# Nanobody substitutions against a Bacillota four helix bundle protein

The target is a four helix bundle protein from Bacillota, possibly a single domain of it: MSESLVIKDFRTLKVWQKANALEQEIGELVKGFPSHEQYRLTDQLIRASRSIGANIAEGNTQLFVKRELFHANSALGSAGECRNHLLTAYQNDYINREQYDAFDKKLIEIIKMLFGYIKVLKSNSDNESDAATNW

The starting nanobody, numbered sequentially along its chain, is: DVQLQASGGGSVQAGGSLRLSCVASQNIKSFSTVGWYRQVPGSQRERVALIIASSPYYAGSVEGRFTISRDNAKNSIYLQMNNLKPEDSAVYYCRAIDGTIYWGQGTQVTVSS

Predicted complex (target, then binder):
Amino acid sequence: MSESLVIKDFRTLKVWQKANALEQEIGELVKGFPSHEQYRLTDQLIRASRSIGANIAEGNTQLFVKRELFHANSALGSAGECRNHLLTAYQNDYINREQYDAFDKKLIEIIKMLFGYIKVLKSNSDNESDAATNW
Amino acid sequence: DVQLQASGGGSVQAGGSLRLSCVASQNIKSFSTVGWYRQVPGSQRERVALIIASSPYYAGSVEGRFTISRDNAKNSIYLQMNNLKPEDSAVYYCRAIDGTIYWGQGTQVTVSS
């Protein structure tokens, strides 16, 4: 017996809110990068930062726990990619040590929240049948 | 739940100065990005000045004339505006980010020639 479907609002998720705020901050940070990076490091960092929230939102919309887990893991990967690009920006002196540490700390916080989220999803997947395919 | 209160706007003649203040309802030490934006009616809001983890950034049109600062002990963000020009006339908004994005209400700045 299926239950009625409910439209979830990913904007209520704390991890999404933090990812969204970080995306906005990165958007401002990259404006200080040299223009020759516009289609290189700047573009890569913007895309990676946007992908964190996008994957969280996509996963939250899924009907199947296994699909939600896939997208949550993708968000984790995007957060890791952001950390790499921020390190590259620091190594090229586009951002200073204080900026690098502040942004890396925010990304670590998001990653830890995703770990907890993924842990819950894995527990649910282990305990439930994948019966939603009958919808 | 963080409220930002912007003040210090007013009318001034060209060449004059104004100091804008933005007071937060709670501690702002955790805000890695704080700043000021401005808006002229019929236009999109534009960035004026930001502090990102202690480093200030300015729009080209205000660089050398405006100075942004923050005082964490007073939970305040400031914009010192010197050598004001008529094109600086706008509603000025403060913004702060700490995992949530907060906006203050605007304060009107009018510069007459």
């Amino acid at each position: 017996m299926s239950e009625s479907l409910v439209i979830k609002d990913f904007r209520t998720l704390k991890v999404w809110q933090k990812a969204n705020a970080l995306e906005q901050e990165i958007g401002e940070l990259v404006k200080g990068f040299p223009s020759h990076e516009q289609y290189r490091l700047t573009d890569q960092l913007i895309r990676a930062s946007r992908s964190i929230g996008a994957n969280i939102a996509e996963g939250n919309t899924q009907l199947f726990v296994k699909r939600e887990l896939f997208h949550a893991n993708s968000a984790l990967g995007s957060a890791g990619e952001c950390r790499n690009h921020l390190l590259t920006a620091y190594q090229n002196d586009y951002i200073n040590r204080e900026q690098y540490d502040a942004f890396d700390k925010k990304l670590i916080e998001i990653i830890k929240m995703l770990f907890g989220y993924i842990k819950v999803l894995k527990s649910n997947s282990d305990n439930e049948s994948d019966a939603a395919t009958n919808w | 739940d963080v409220q930002l209160q912007a003040s210090g706007g007013g009318s001034v003649q060209a060449g004059g100065s104004l100091r804008l203040s933005c007071v937060a309802s709670q501690n702002i030490k955790s805000f890695s990005t704080v700043g000021w934006y401005r808006q002229v009616p019929g236009s999109q809001r534009e960035r004026v000045a930001l502090i990102i983890a202690s480093s200030p950034y300015y729009a080209g049109s205000v660089e050398g004339r405006f100075t942004i600062s923050r005082d964490n002990a007073k939970n305040s963000i400031y914009l010192q505006m010197n050598n004001l020009k008529p094109e600086d006339s706008a509603v000025y908004y403060c913004r702060a980010i700490d995992g949530t994005i907060y906006w203050g209400q605007g304060t009107q700045v009018t510069v007459s020639s």

All structures and changes in binding described here are computed predictions, not measurements.

## Phe31 to Lys and Thr100 to Glu

Changing the nanobody's Phe31 to Lys and Thr100 to Glu is predicted to weaken binding greatly. In the starting design, which serves as the first template, Phe31 in CDR1 has no lasting contact with the target, and Thr100 in CDR3 only grazes target Ala21. The variant cannot be placed reliably, and such sparse contacts do not explain why.

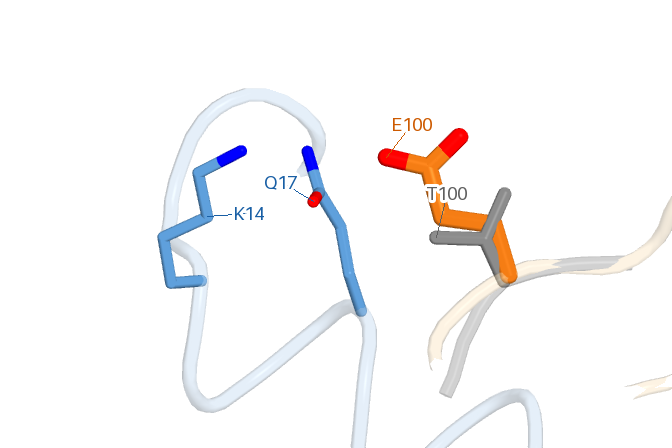
Thr100 to Glu is laid onto the template's pose near target Lys14 and Gln17, with the old side chain gray, the new one orange and target residues blue. These views use one predicted model apiece and draw its polar contacts as dashes; the text follows the consensus of the predictions, so the two can differ.

## Ile52 to Tyr

With Tyr replacing Ile52 in CDR2, predicted affinity decreases sharply. The isoleucine nestles against target Glu28, Leu29 and Phe103, while its backbone hydrogen-bonds to target Gln99. No dependable binding mode emerges for the tyrosine variant, perhaps because a long, rigid ring cannot fit a space suited to a compact aliphatic group.

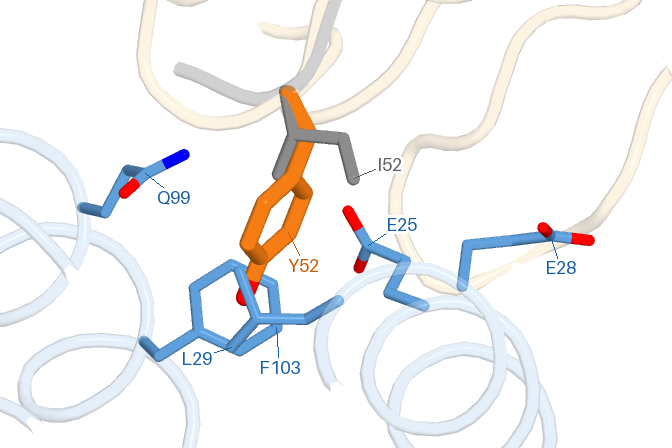
Ile52 to Tyr is overlaid on the template's pose among target Glu25, Glu28, Leu29, Gln99 and Phe103.

## Ser32 to Phe

The variant with Ser32 to Phe in CDR1 ranks far worse than the template. The serine hydrogen-bonds to target Glu25 and Lys106, as a hydroxyl can both donate and accept. Phenylalanine can do neither and is much bulkier, which may be why the modelled complex becomes uncertain.

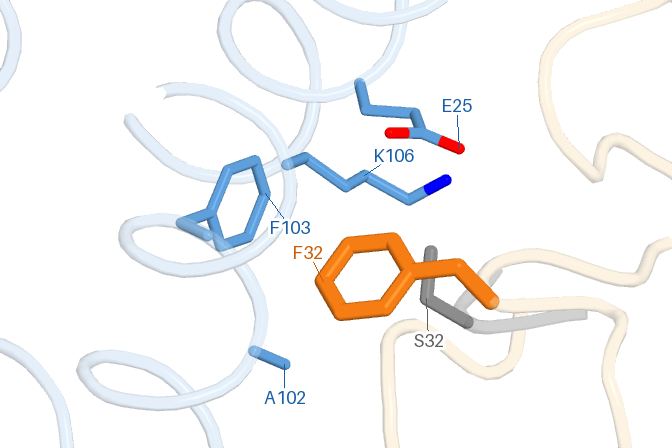
Ser32 to Phe is shown with target Glu25, Ala102, Phe103 and Lys106.

## Ser54 to Tyr and Asp98 to Asn

Together, Ser54 to Tyr and Asp98 to Asn are expected to reduce affinity substantially. Ser54 in CDR2 hydrogen-bonds to target Glu98, and the nanobody's own Asp98, in CDR3, lightly brushes target Lys106. The variant finds no convincing position on the target. Tyrosine may hold its hydroxyl too far out, or asparagine may forfeit a weak attraction to the lysine, but the effects cannot be separated.

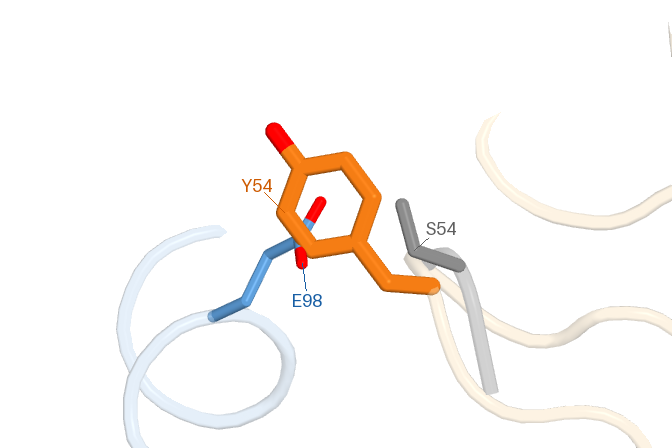
Ser54 to Tyr is superimposed on the template's pose beside target Glu98.

## Ser55 to Phe

Substituting Phe for Ser55 in CDR2 brings a large decrease in predicted affinity. The serine forms a hydrogen bond with Asn96, in a loop of the target, and without it the nanobody's placement is unresolved. A small polar group seems to suit this spot better than an aromatic ring.

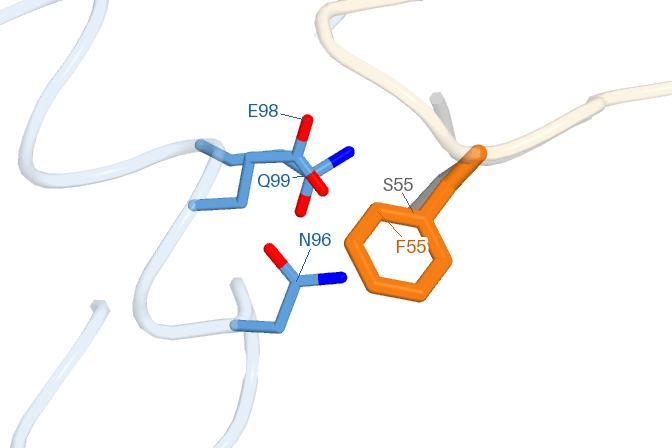
Ser55 to Phe is laid onto the template's pose near target Asn96, Glu98 and Gln99.

## Ile52 to Leu

Ile52 to Leu ranks worse than the template. Leucine still rests against target Glu28 and Leu29, but loses the contact with Phe103 and the backbone hydrogen bond to Gln99. Elsewhere, the nanobody's Tyr37 loses its hydrogen bond to target Glu28, Arg95 its salt bridge to the same residue, and Arg47 its packing against target Lys31.

Leucine and isoleucine are equal in size but branch at different carbons. Taken with the tyrosine variant, this suggests that shape at position 52 helps seat the whole nanobody.

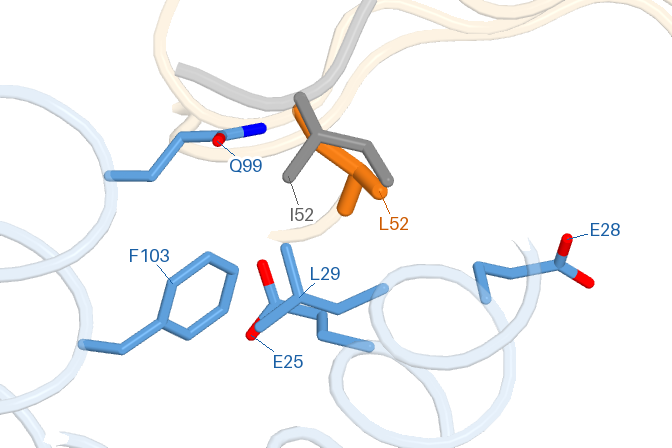
Ile52 to Leu is shown among target Glu25, Glu28, Leu29, Gln99 and Phe103.

## Ser32 to Thr and Ala53 to Pro

Combining Ser32 to Thr with Ala53 to Pro is predicted to strengthen binding, and this variant becomes the template. Thr32 keeps the hydrogen bond to target Lys106, gives up the one to Glu25, and adds packing against Phe103 and Lys106. Pro53 lies against target Glu98 and Gln99, as the alanine does. The nanobody's Thr33 also gains a backbone hydrogen bond to target Glu25.

Threonine adds a methyl group while keeping a hydroxyl, and proline may stiffen CDR2 in a useful conformation. Either or both could account for the gain.

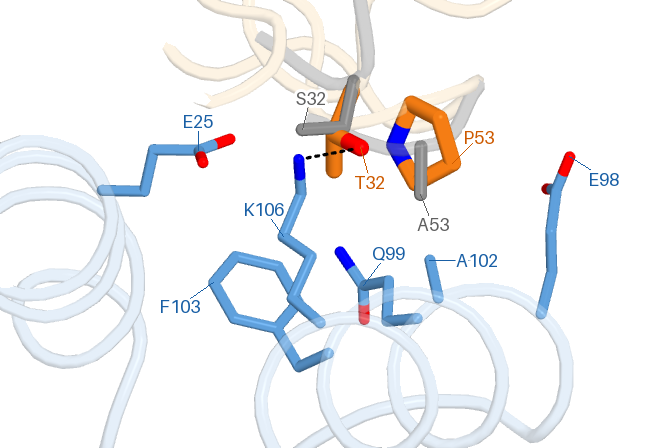
Ser32 to Thr and Ala53 to Pro are shown with target Glu25, Glu98, Gln99, Ala102, Phe103 and Lys106.

## Ile97 to Lys

Predicted affinity decreases steeply when Ile97 in CDR3 becomes Lys. The isoleucine leans against target Glu25, so a positive charge might seem a natural partner, yet the variant has no well-defined binding mode. The position probably needs nonpolar packing against the glutamate's carbon chain more than it needs an opposite charge.

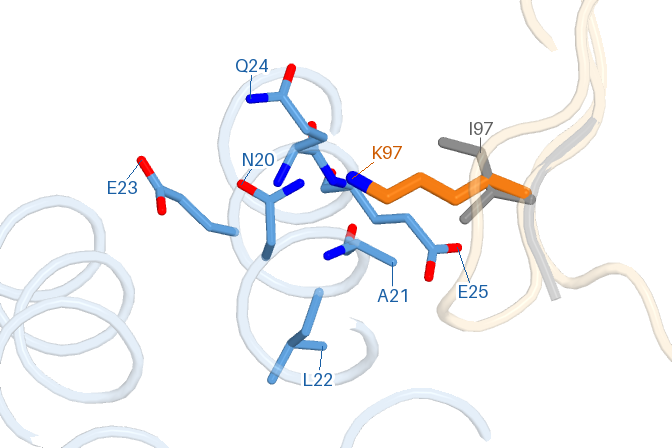
Ile97 to Lys is overlaid on the template's pose along target residues Asn20 to Glu25.

## Leu50 to Arg and Gly99 to Leu

A variant carrying Leu50 to Arg and Gly99 to Leu ranks much worse. Leu50 in CDR2 sits against target Glu28, while Gly99 in CDR3 skims target Gln17, Lys18, Ala21 and Lys106. The prediction settles on no clear arrangement. Arginine could crowd the nanobody's Arg47 and Arg95, which already pair with that glutamate, or leucine could lack room where glycine fits.

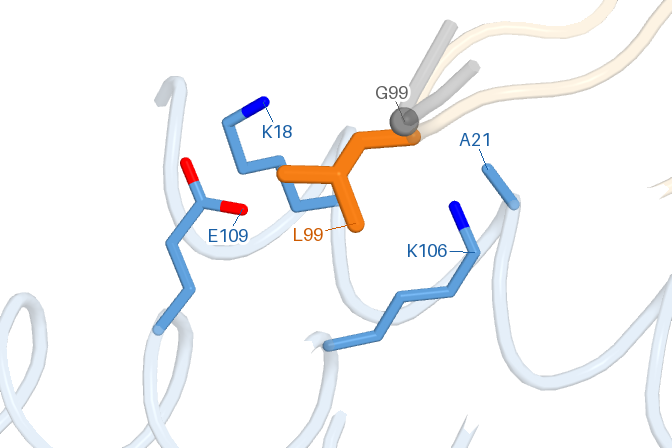
Gly99 to Leu is placed on the template's pose near target Lys18, Ala21, Lys106 and Glu109.

## Ser54 to Lys and Thr100 to Met

Ser54 to Lys, paired with Thr100 to Met, is predicted to weaken binding severely. In the template, Ser54 hydrogen-bonds to target Glu98 and Thr100 makes only glancing contact with target Ala21. Although lysine could in principle pair with the glutamate, the variant cannot be positioned with confidence. Both variants that lengthen residue 54 fare poorly, hinting that a short side chain fits best, though each carries a second substitution.

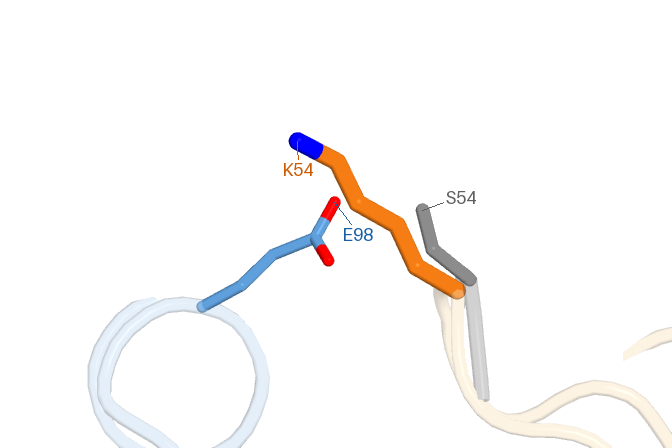
Ser54 to Lys is laid onto the template's pose next to target Glu98.

## Leu50 to Val

Leu50 to Val is expected to enhance affinity, and it joins Thr32 and Pro53 in the template. The shorter valine only just reaches target Glu28, where leucine makes fuller contact. Meanwhile, the nanobody's Ile97 gains packing against target Ala21. Less bulk at position 50 may let the surfaces settle together more comfortably, so a residue can help even while making less contact itself.

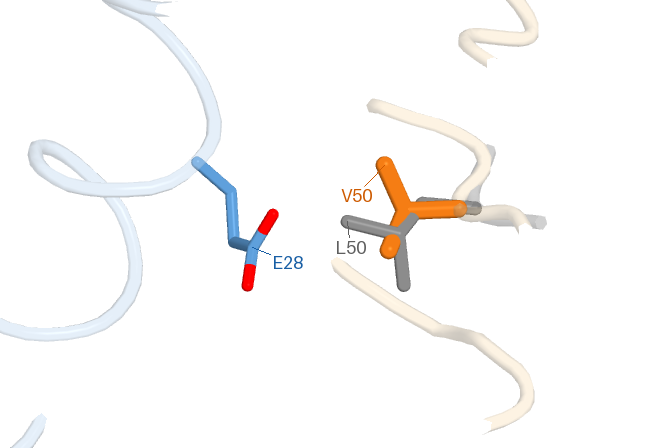
Leu50 to Val is shown beside target Glu28.

## Thr33 to Ala

Trimming Thr33 in CDR1 to Ala causes a large drop in predicted affinity. The threonine hydrogen-bonds to target Glu25 through both side chain and backbone, and presses against Glu25 and Glu28. Alanine retains only a faint contact with Glu25, and new packing between the nanobody's Ile97 and target Gln24 does not compensate. Threonine's pairing of a hydroxyl with a methyl group appears to be what anchors this position.

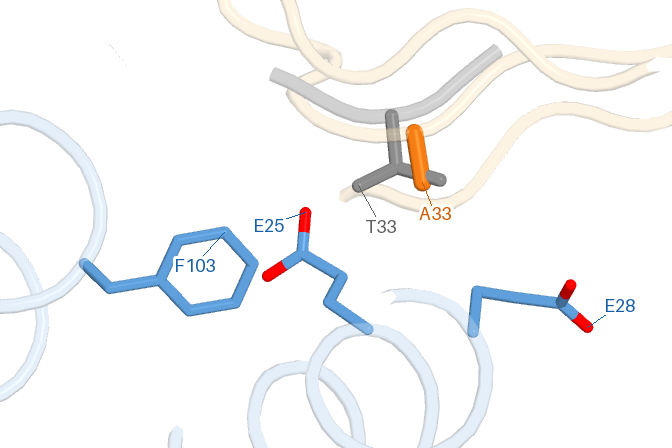
Thr33 to Ala is shown with target Glu25, Glu28 and Phe103.

## Thr33 to Tyr and Tyr57 to Ser

With Thr33 to Tyr and Tyr57 to Ser, the nanobody ranks far below the template. Thr33 grips target Glu25, and Tyr57 in CDR2 lies against target Gly32 and hydrogen-bonds to Gln99. No trustworthy complex is obtained for the variant. Both positions keep a hydroxyl, but tyrosine may overshoot at 33 and serine may fall short at 57. Position 33 is sensitive on its own, so the result says little about 57.

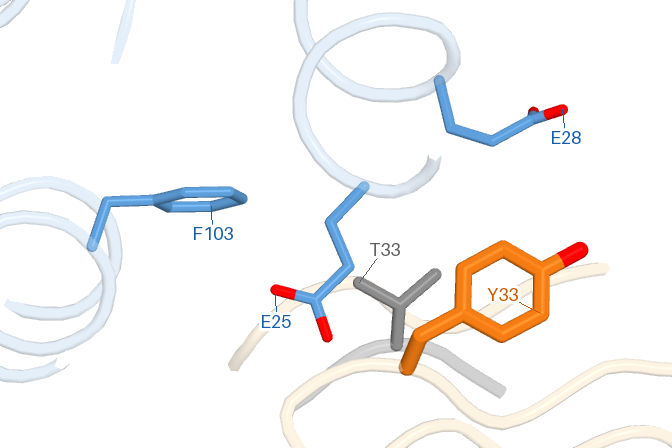
Thr33 to Tyr is shown near target Glu25, Glu28 and Phe103.

## Lys29 to Ser and Thr32 to Ser

Lys29 to Ser together with Thr32 to Ser leaves predicted affinity about unchanged, and the template keeps Lys29 and Thr32. Neither residue at CDR1 position 29 engages the target consistently. Ser32 gives up the packing against target Phe103 and Lys106, but keeps the hydrogen bond to Lys106 and regains the one to Glu25. This looks like an even trade, suggesting that either small hydroxyl residue serves at 32.

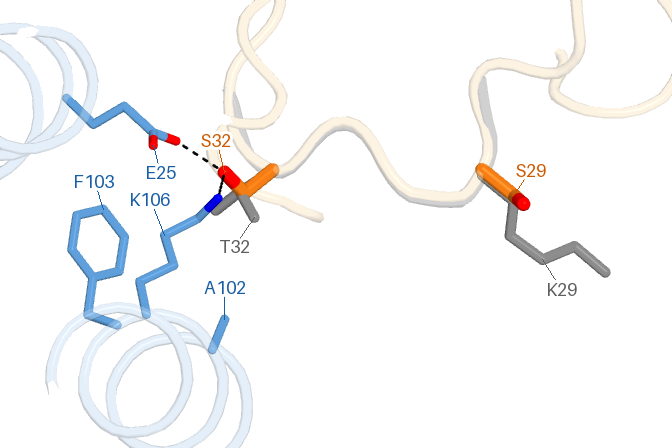
Thr32 to Ser and Lys29 to Ser are shown with target Glu25, Ala102, Phe103 and Lys106.

## Thr32 to Ala and Ile101 to Arg

Introducing Thr32 to Ala and Ile101 to Arg is expected to reduce affinity greatly. Thr32 contacts target Phe103 and hydrogen-bonds to Lys106, while Ile101 in CDR3 covers target Ala21 and Gln24. The variant's orientation on the target is uncertain. Losing the hydroxyl at 32 could be responsible, as could putting a long, charged side chain on a small, uncharged patch.

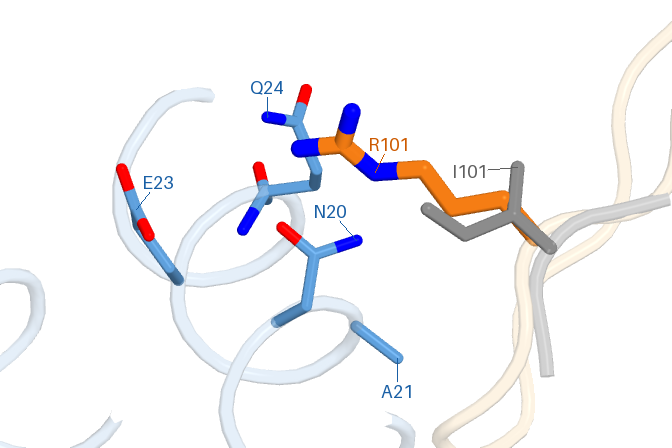
Ile101 to Arg is superimposed on the template's pose near target Asn20, Ala21, Glu23 and Gln24.

## Asp98 to Asn and Gly99 to Arg

The CDR3 substitutions Asp98 to Asn and Gly99 to Arg rank far worse than the template. Asp98 lies just within reach of target Lys106, and Gly99 grazes target Gln17, Lys18, Ala21 and Lys106. No reliable complex is predicted. The pair makes the loop more positive beside these lysines, which may cause repulsion, and replacing glycine may also strain the loop. Neither substitution is tested alone.

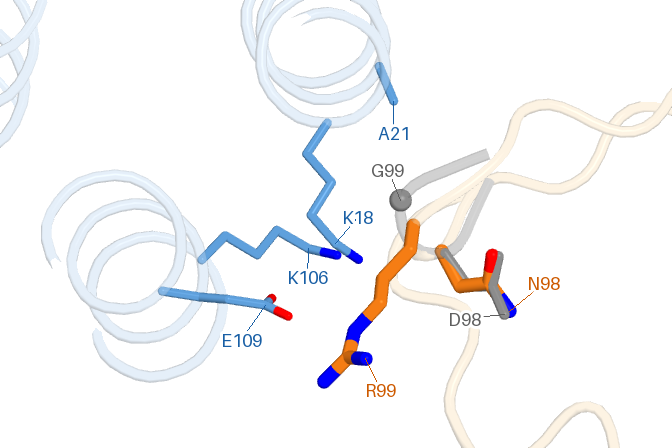
Gly99 to Arg and Asp98 to Asn are laid onto the template's pose near target Lys18, Ala21, Lys106 and Glu109.

## The resulting design

The best design carries Ser32 to Thr, Leu50 to Val and Ala53 to Pro. It ranks far better than the starting nanobody, although its predicted interface is only moderately confident.

Its sequence is: DVQLQASGGGSVQAGGSLRLSCVASQNIKSFTTVGWYRQVPGSQRERVAVIIPSSPYYAGSVEGRFTISRDNAKNSIYLQMNNLKPEDSAVYYCRAIDGTIYWGQGTQVTVSS

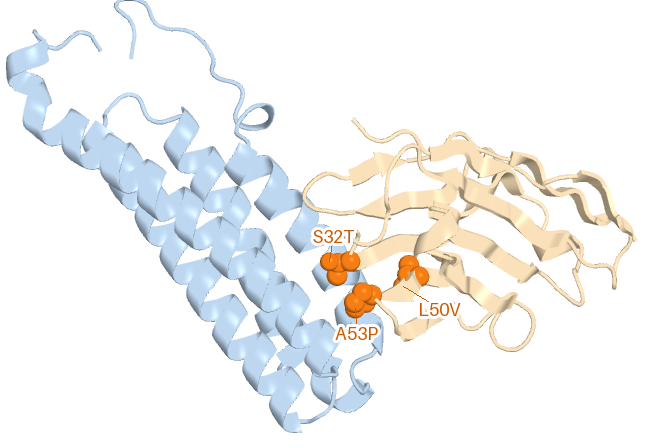
The whole final complex is shown with the target pale blue, the nanobody pale orange and the side chains that differ from the start as orange spheres.

## What the target wants from a binder

The predictions favor a close fit around target Glu25 and Glu28. Glu25 takes hydrogen bonds from the nanobody's Thr33. Glu28 takes a hydrogen bond from framework Tyr37 and salt bridges from framework Arg47 and CDR3 Arg95, although Arg47 also sits near the like charge of target Lys31. These last three nanobody residues are never varied, so their importance is inferred from contacts.

Nonpolar packing is best supplied by compact, branched side chains: Ile52 against target Leu29 and Phe103, Ile97 against Ala21 and Glu25, and Ile101 against Ala21 and Gln24. Valine is preferred to leucine at 50, and proline fits at 53. Among the polar positions, the predictions favor Thr or Ser at 32 for target Lys106, Ser54 for Glu98, Ser55 for Asn96 and Tyr57 for Gln99.

The clearest things to avoid are aromatic rings at nanobody positions 32, 52 and 55, leucine at 52, alanine at 33 and lysine at 97. Paired substitutions argue less firmly for leaving the lightly contacting Asp98, Gly99 and Thr100 alone. Although the site is rich in glutamate, every variant that adds a lysine or arginine ranks far worse, while the predicted gains come from small changes in shape.